# Minibinder design against a Bacillales DNA-packaging protein

The target was a DNA-packaging protein from Bacillales, possibly a single domain of it.

Target sequence: MLEKVKGSLRIDGPEHDDELTGLIETAKALLKEAGVTQTKVNDDTDPLIRKAVITYCKAEFGTDEKAGEKFAWSFEEMKKLLSLLATYTTEPVL

Starting binder sequence: SKKELKKFVKEAKRKRMSSATVYKLAGGGLAGIIIAPLVNILIADPNSEEEDDEIIDTVLDNL

Structure prediction before any mutation:
Amino acid sequence: MLEKVKGSLRIDGPEHDDELTGLIETAKALLKEAGVTQTKVNDDTDPLIRKAVITYCKAEFGTDEKAGEKFAWSFEEMKKLLSLLATYTTEPVL
Amino acid sequence: SKKELKKFVKEAKRKRMSSATVYKLAGGGLAGIIIAPLVNILIADPNSEEEDDEIIDTVLDNL
């Protein structure tokens, strides 16, 4: 996940890794609060999970207030979308 | 059909349709409730065509 986030933000090098790791964890916690299962929220290969986490990081890490508000709004829309998909809100059958 | 919904999502993104318009034109109900935020997400953050396709396919495959 960290390398995907860094790629989207056009960040090279490790100077921000601790901050970005914290934001990734916060994004995943917020998705779980919205109803995404623990199994699904930790699936770093899922395109919707990737998009949601990257969107949150763009909202929080960026310095442009207008862009940040747009990405924060988009993250709220991601939470609504994921909360409506049974695959994301129901634990898989064992 | 999924093919028709995918074409609609891409058109709605291109035209920057409002959530109300998307909900109505997607046929309402659960599909409309899901497709409207999907369009909003794609409008908010410009992606490559390939990335958009992946996101759309994932949503439609999990309806």

All structures and binding effects described here were computed, not measured.

## 1. D45M

Binder Asp45, in a loop, lay against target Lys51 and Phe71 and formed salt bridges with Lys51 and Lys58. Variant D45M had lower predicted affinity than the starting design, which remained the current lead.

Methionine touched target Lys51, Thr55, Ser74 and Met78. Binder Glu51 picked up a salt bridge to target Lys51, but binder Pro37 left target Glu77, and binder Ala44 lost its backbone hydrogen bond to target Lys70. The new contacts probably could not make up for removing a negative charge beside the lysines.

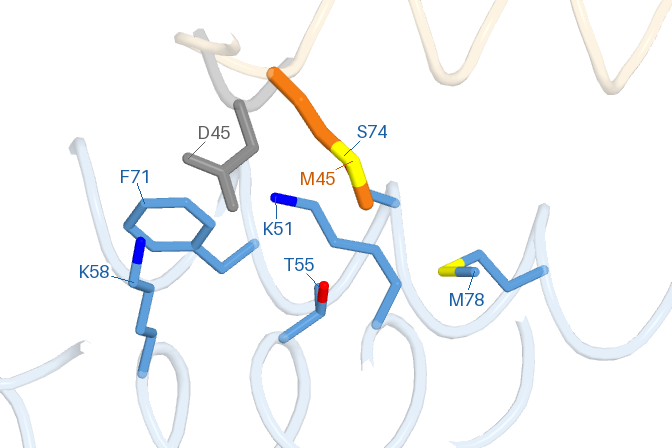
D45M, with the old side chain in gray, the new one in orange, and target Lys51, Thr55, Lys58, Phe71, Ser74 and Met78 in blue. Dashes in these pictures mark polar contacts in a single prediction; the description keeps to bonds found in a majority of the models.

## 2. I33K

Binder Ile33, in helix 3, rested against target Leu84. With I33K, the binder was predicted to hold the target more firmly, and this variant became the current lead.

The lysine only grazed Leu84. However, binder Leu30 now met target Leu84 and binder Leu38 met target Leu81, while binder Ile41 lost contact with Leu81. The gain may have come from the helix settling differently, since the lysine itself contributed little contact.

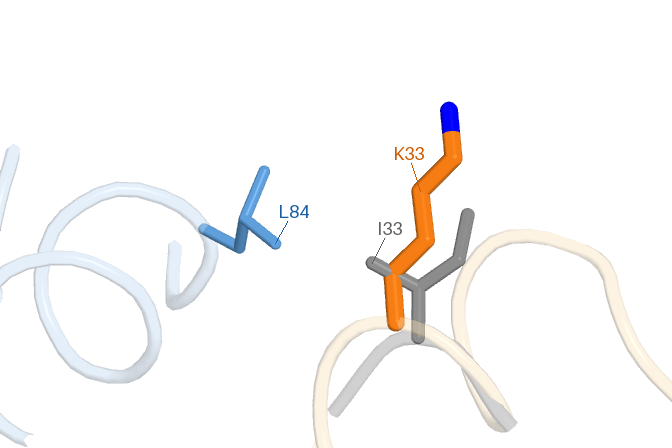
I33K beside target Leu84.

## 3. D61N

Binder Asp61, in helix 4, had no stable contact with the target. Modelling suggested that D61N did not affect recognition of the target, and the current lead stayed.

Asparagine made no lasting contact either, so the charge here probably mattered little to the interface.

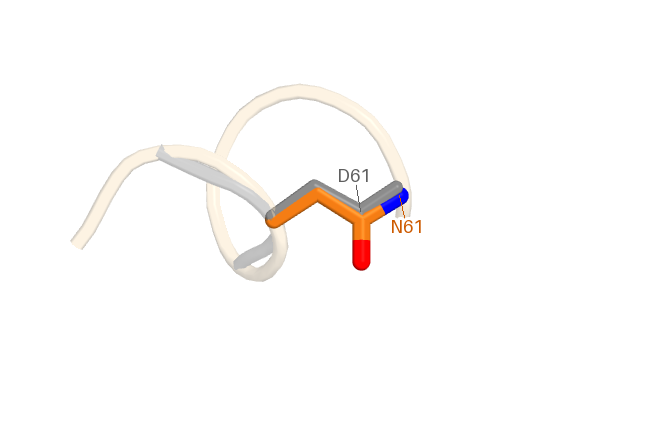
D61N, with no target residue close enough to draw.

## 4. I41H

Binder Ile41, in helix 3, sat against target Glu77 and Met78. The I41H substitution impaired predicted binding and was dropped.

Histidine kept Met78, traded Glu77 for target Lys51 and hydrogen-bonded to target Ser74. Binder Pro37 reached target Lys80, while binder Val59 lost target Leu81. The site around Met78 seemed to suit an aliphatic side chain better than a polar ring, even one that found a hydrogen bond.

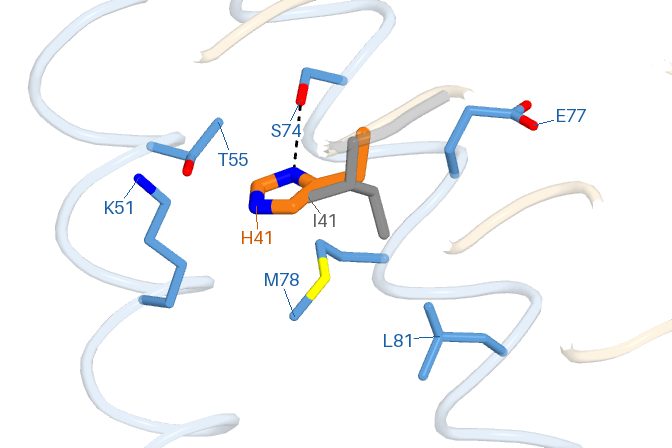
I41H among target Lys51, Thr55, Ser74, Glu77, Met78 and Leu81.

## 5. L38F

Binder Leu38, in helix 3, touched target Leu81. In the prediction, L38F seemed to diminish affinity sharply, so leucine stayed.

The variant could not be placed reliably on the target, leaving no contacts to explain the loss. One possibility is that the rigid aromatic ring was too bulky for this position.

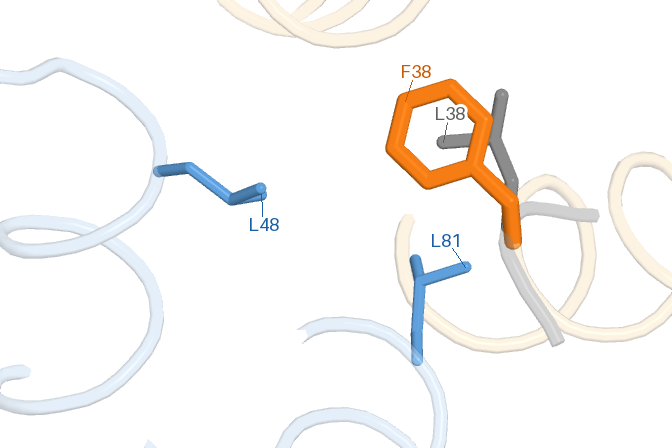
L38F near target Leu48 and Leu81.

## 6. P37I

Binder Pro37, within helix 3, contacted target Glu77 and Leu81. Variant P37I had higher predicted affinity than the current lead and replaced it, carrying I33K along.

Isoleucine kept those contacts and added target Lys80. Binder Lys33 settled against target Leu84, binder Ile41 regained target Leu81, and binder Asp45 added a backbone hydrogen bond with target Lys51. Binder Leu38 and Val59 lost Leu81, and binder Asn40 stopped resting against Glu77. Proline lacks the backbone NH that helices use for hydrogen bonding, so replacing it may have steadied helix 3.

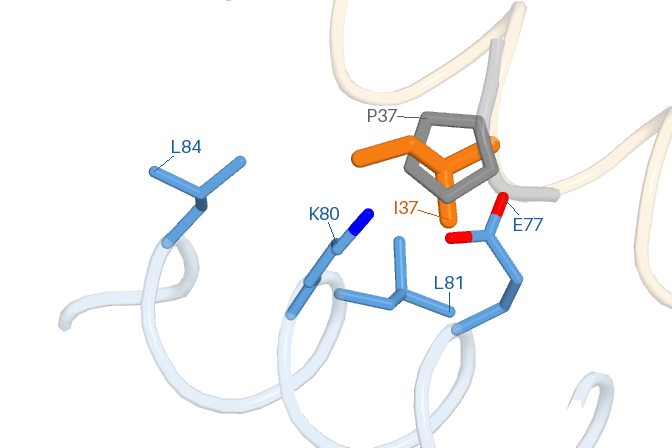
P37I with target Glu77, Lys80, Leu81 and Leu84.

## 7. N47S

Binder Asn47, in the loop, hydrogen-bonded to target Lys51. With N47S, the modelled binder held the target more firmly, and the substitution joined I33K and P37I in the current lead.

Serine preserved that bond. Nearby, binder Asp45 gained hydrogen bonds to target Thr55 and Ser74 and nestled against Ser74, giving up its packing against Lys51 and its salt bridge to target Lys58. The smaller serine may have let Asp45 find a better position while keeping its salt bridge to Lys51.

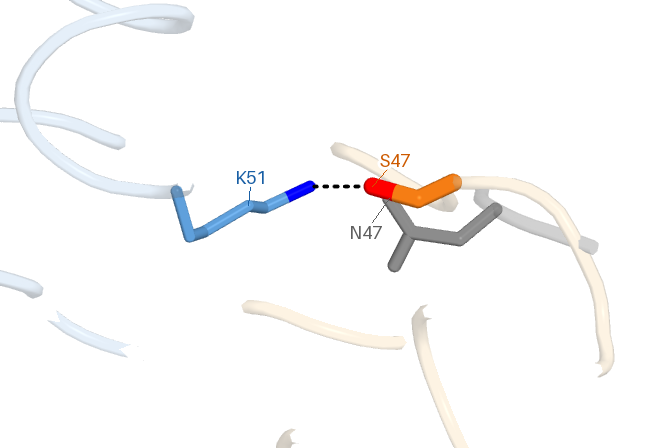
N47S beside target Lys51.

## 8. I37T

In the current lead, binder Ile37 of helix 3 touched target Glu77 and Leu81. Our model suggested that I37T left recognition about the same, so isoleucine was retained.

Threonine touched the same residues plus target Lys80, while binder Ile34 lost Leu81. This fitted the idea that the earlier gain owed more to replacing proline than to isoleucine's hydrophobicity.

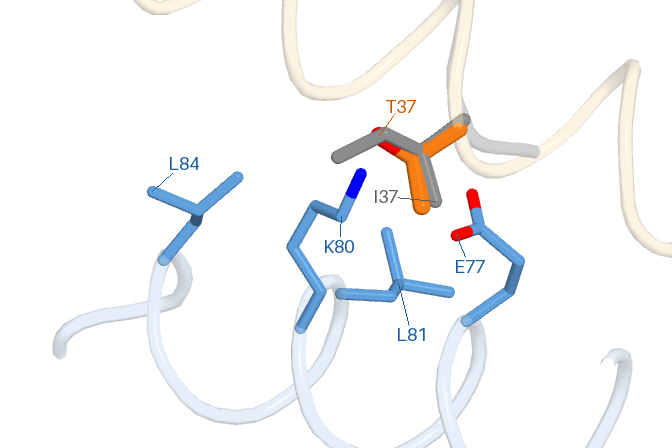
I37T with target Glu77, Lys80, Leu81 and Leu84.

## 9. D45L

Binder Asp45 now held target Lys51 through a salt bridge and a backbone hydrogen bond, hydrogen-bonded to target Thr55 and Ser74, and lay against Phe71 and Ser74. D45L impaired computed binding and was not kept.

Leucine touched Thr55, Phe71 and Ser74 but made none of the polar bonds. Binder Ser47 also lost its hydrogen bond to target Lys51, and a new salt bridge from binder Glu51 to that lysine apparently did not compensate.

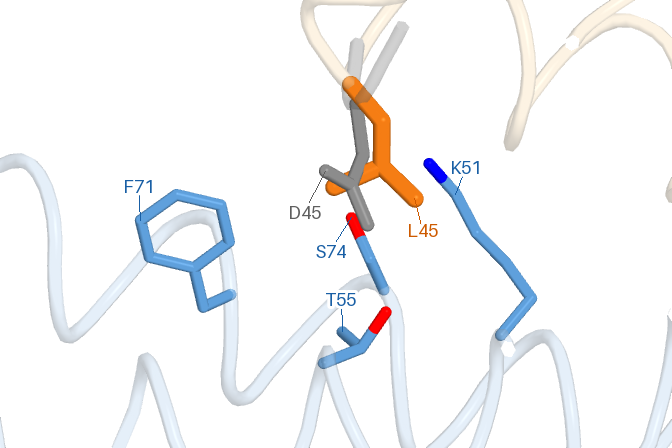
D45L among target Lys51, Thr55, Phe71 and Ser74.

## 10. L5K

Binder Leu5, in helix 1, made no persistent target contact. L5K seemed to leave predicted affinity intact, and the current lead was unchanged.

Lysine also stayed off the interface. Binder Asp45 regained its salt bridge to target Lys58 with no evident benefit, suggesting that this pairing was of minor importance.

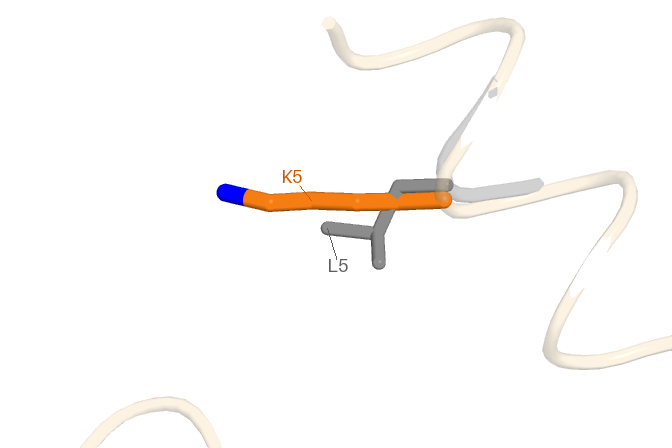
L5K, with no target residue near enough to show.

## 11. D45V

Binder Asp45 linked the loop to target Lys51, Thr55 and Ser74 through polar bonds and touched Phe71. Variant D45V had lower predicted affinity than the current lead and was set aside.

Valine retained only Phe71, and binder Ser47 again lost its bond to Lys51. Nonpolar residues of varied size and shape had all fared worse here, pointing to the missing carboxylate as the likely cause.

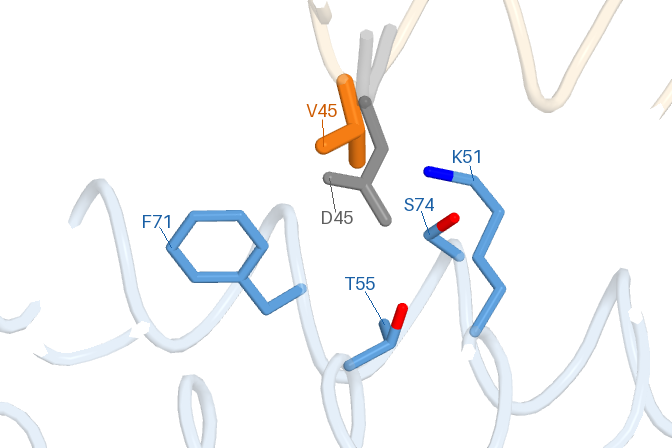
D45V among target Lys51, Thr55, Phe71 and Ser74.

## 12. A44I

Binder Ala44, at the end of helix 3, leaned on target Trp73. With A44I, the binder was expected to hold the target about as firmly, and alanine stayed.

Isoleucine contacted target Lys70 instead of Trp73, probably a roughly even exchange.

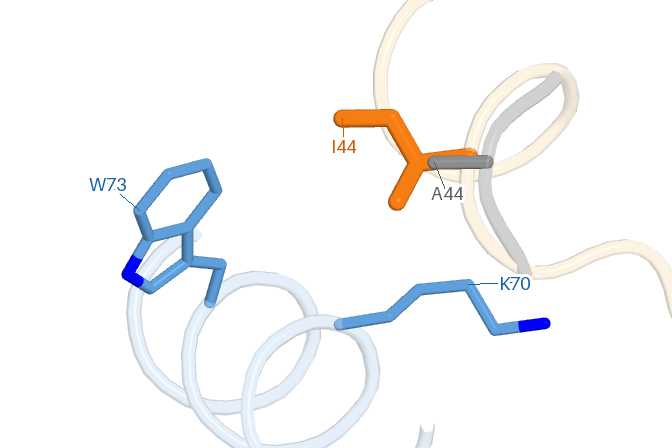
A44I near target Lys70 and Trp73.

## 13. L30A

Binder Leu30, in helix 3, touched target Leu84. Modelling suggested that L30A made little difference to recognition, and it was not adopted.

Alanine had no stable target contact. The Leu30 contact therefore looked dispensable, and was unlikely by itself to explain the gain from I33K.

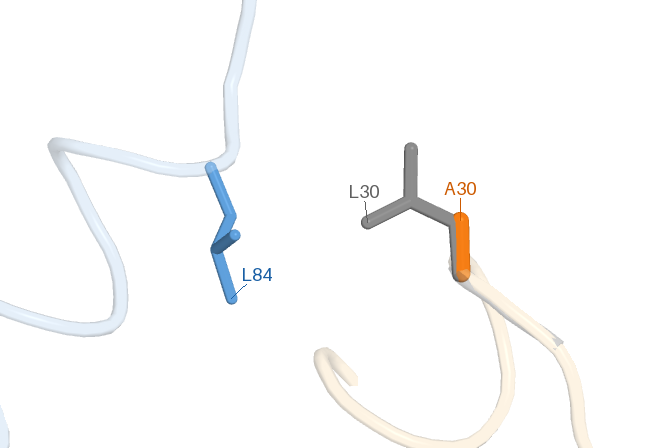
L30A near target Leu84.

## 14. T58I

Binder Thr58, in helix 4, rested on target Pro47 and Leu48. T58I was predicted to impair binding, so threonine remained.

Isoleucine kept Pro47 but exchanged Leu48 for target Tyr88. Binder Val59 replaced binder Ile34 against target Leu81, and binder Ile41 reached target Lys51. Binder Asp45 paired with target Lys58 but lost its Lys51 salt bridge and its hydrogen bond to target Ser74. The larger side chain may have shifted the binder enough to disturb the loop's polar bonds.

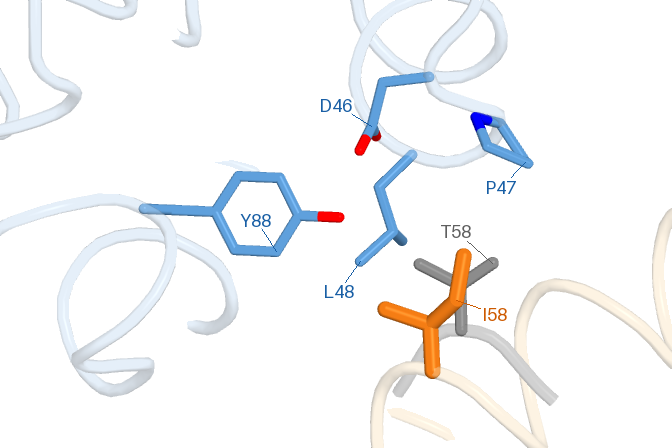
T58I with target Asp46, Pro47, Leu48 and Tyr88.

## 15. I55W

Binder Ile55, in helix 4, fitted against target Pro47, Leu48 and Lys51. I55W seemed to diminish modelled affinity greatly and was discarded.

Tryptophan kept all of these contacts, and both it and binder Val59 reached target Leu81. The contacts did not explain the large loss, though fitting such a big ring may have strained the interface.

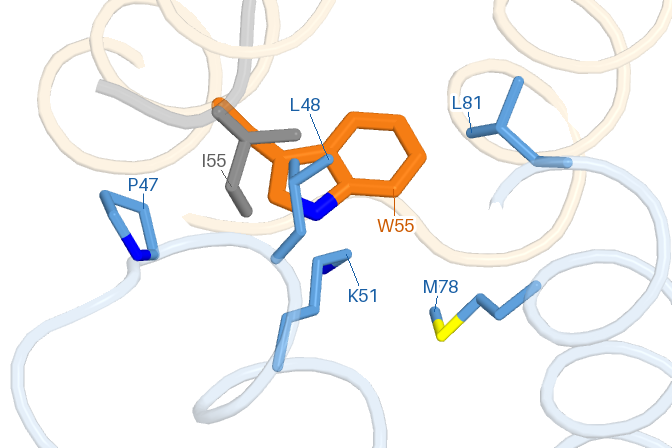
I55W among target Pro47, Leu48, Lys51, Met78 and Leu81.

## 16. N40W

Binder Asn40, in helix 3, touched target Trp73. Variant N40W had predicted affinity similar to that of the current lead and was not carried forward.

The new tryptophan spanned target Trp73, Ser74 and Glu77, while binder Ala44 lost Trp73. These changes may have cancelled out.

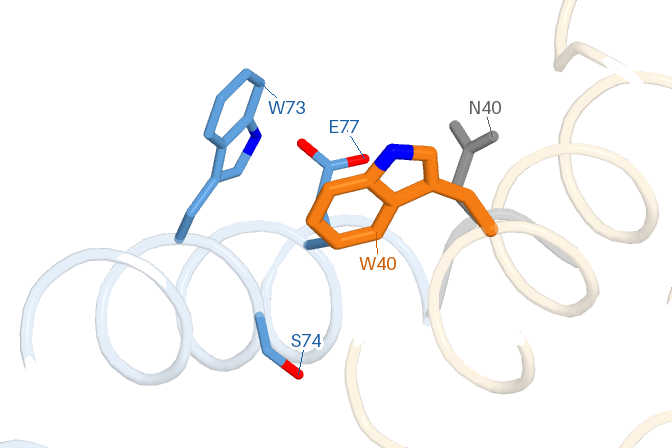
N40W with target Trp73, Ser74 and Glu77.

## Final design

The best design combined I33K, P37I and N47S. It was predicted to bind far better than the starting design, and its interface was modelled with confidence.

Final binder sequence: SKKELKKFVKEAKRKRMSSATVYKLAGGGLAGKIIAILVNILIADPSSEEEDDEIIDTVLDNL

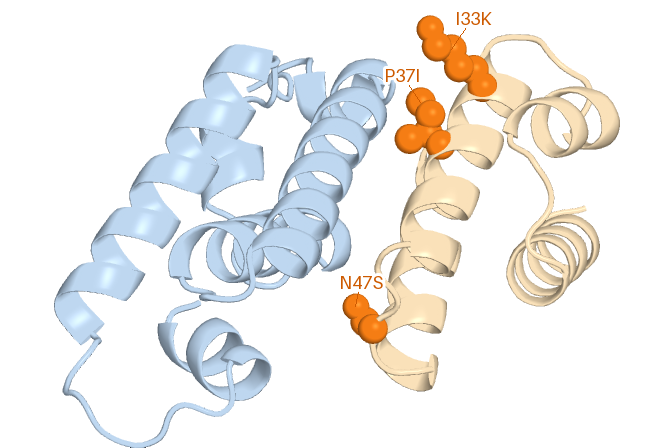
The final complex, with the target in pale blue, the binder in pale orange, and the side chains changed by I33K, P37I and N47S as orange spheres.

## What this target wants from a binder

The predictions favored a polar anchor in the binder's loop. Asp45 engaged target Lys51, Thr55 and Ser74, supported by a small hydrogen-bonding serine at binder position 47.

They also favored moderately sized side chains along the helices. Binder Ile34, Ile37 and Ile41 together covered target Glu77, Met78, Leu81, Leu84 and Leu85. Binder position 37 accepted isoleucine or threonine, and position 33 did better with lysine than isoleucine. In helix 4, binder Glu54, Ile55, Thr58 and Val59 covered the patch at target Pro47 and Leu48, and binder Asn62 hydrogen-bonded to target Thr87. Binder positions 34, 54, 59 and 62 were never varied, so their preferences remained unknown.

On the binder, the predictions argued against nonpolar residues at 45, proline at 37, histidine at 41, isoleucine at 58 and especially bulky aromatics at 38 and 55. The substitutions tried at 5, 30, 40, 44 and 61 were tolerated but offered no clear predicted gain.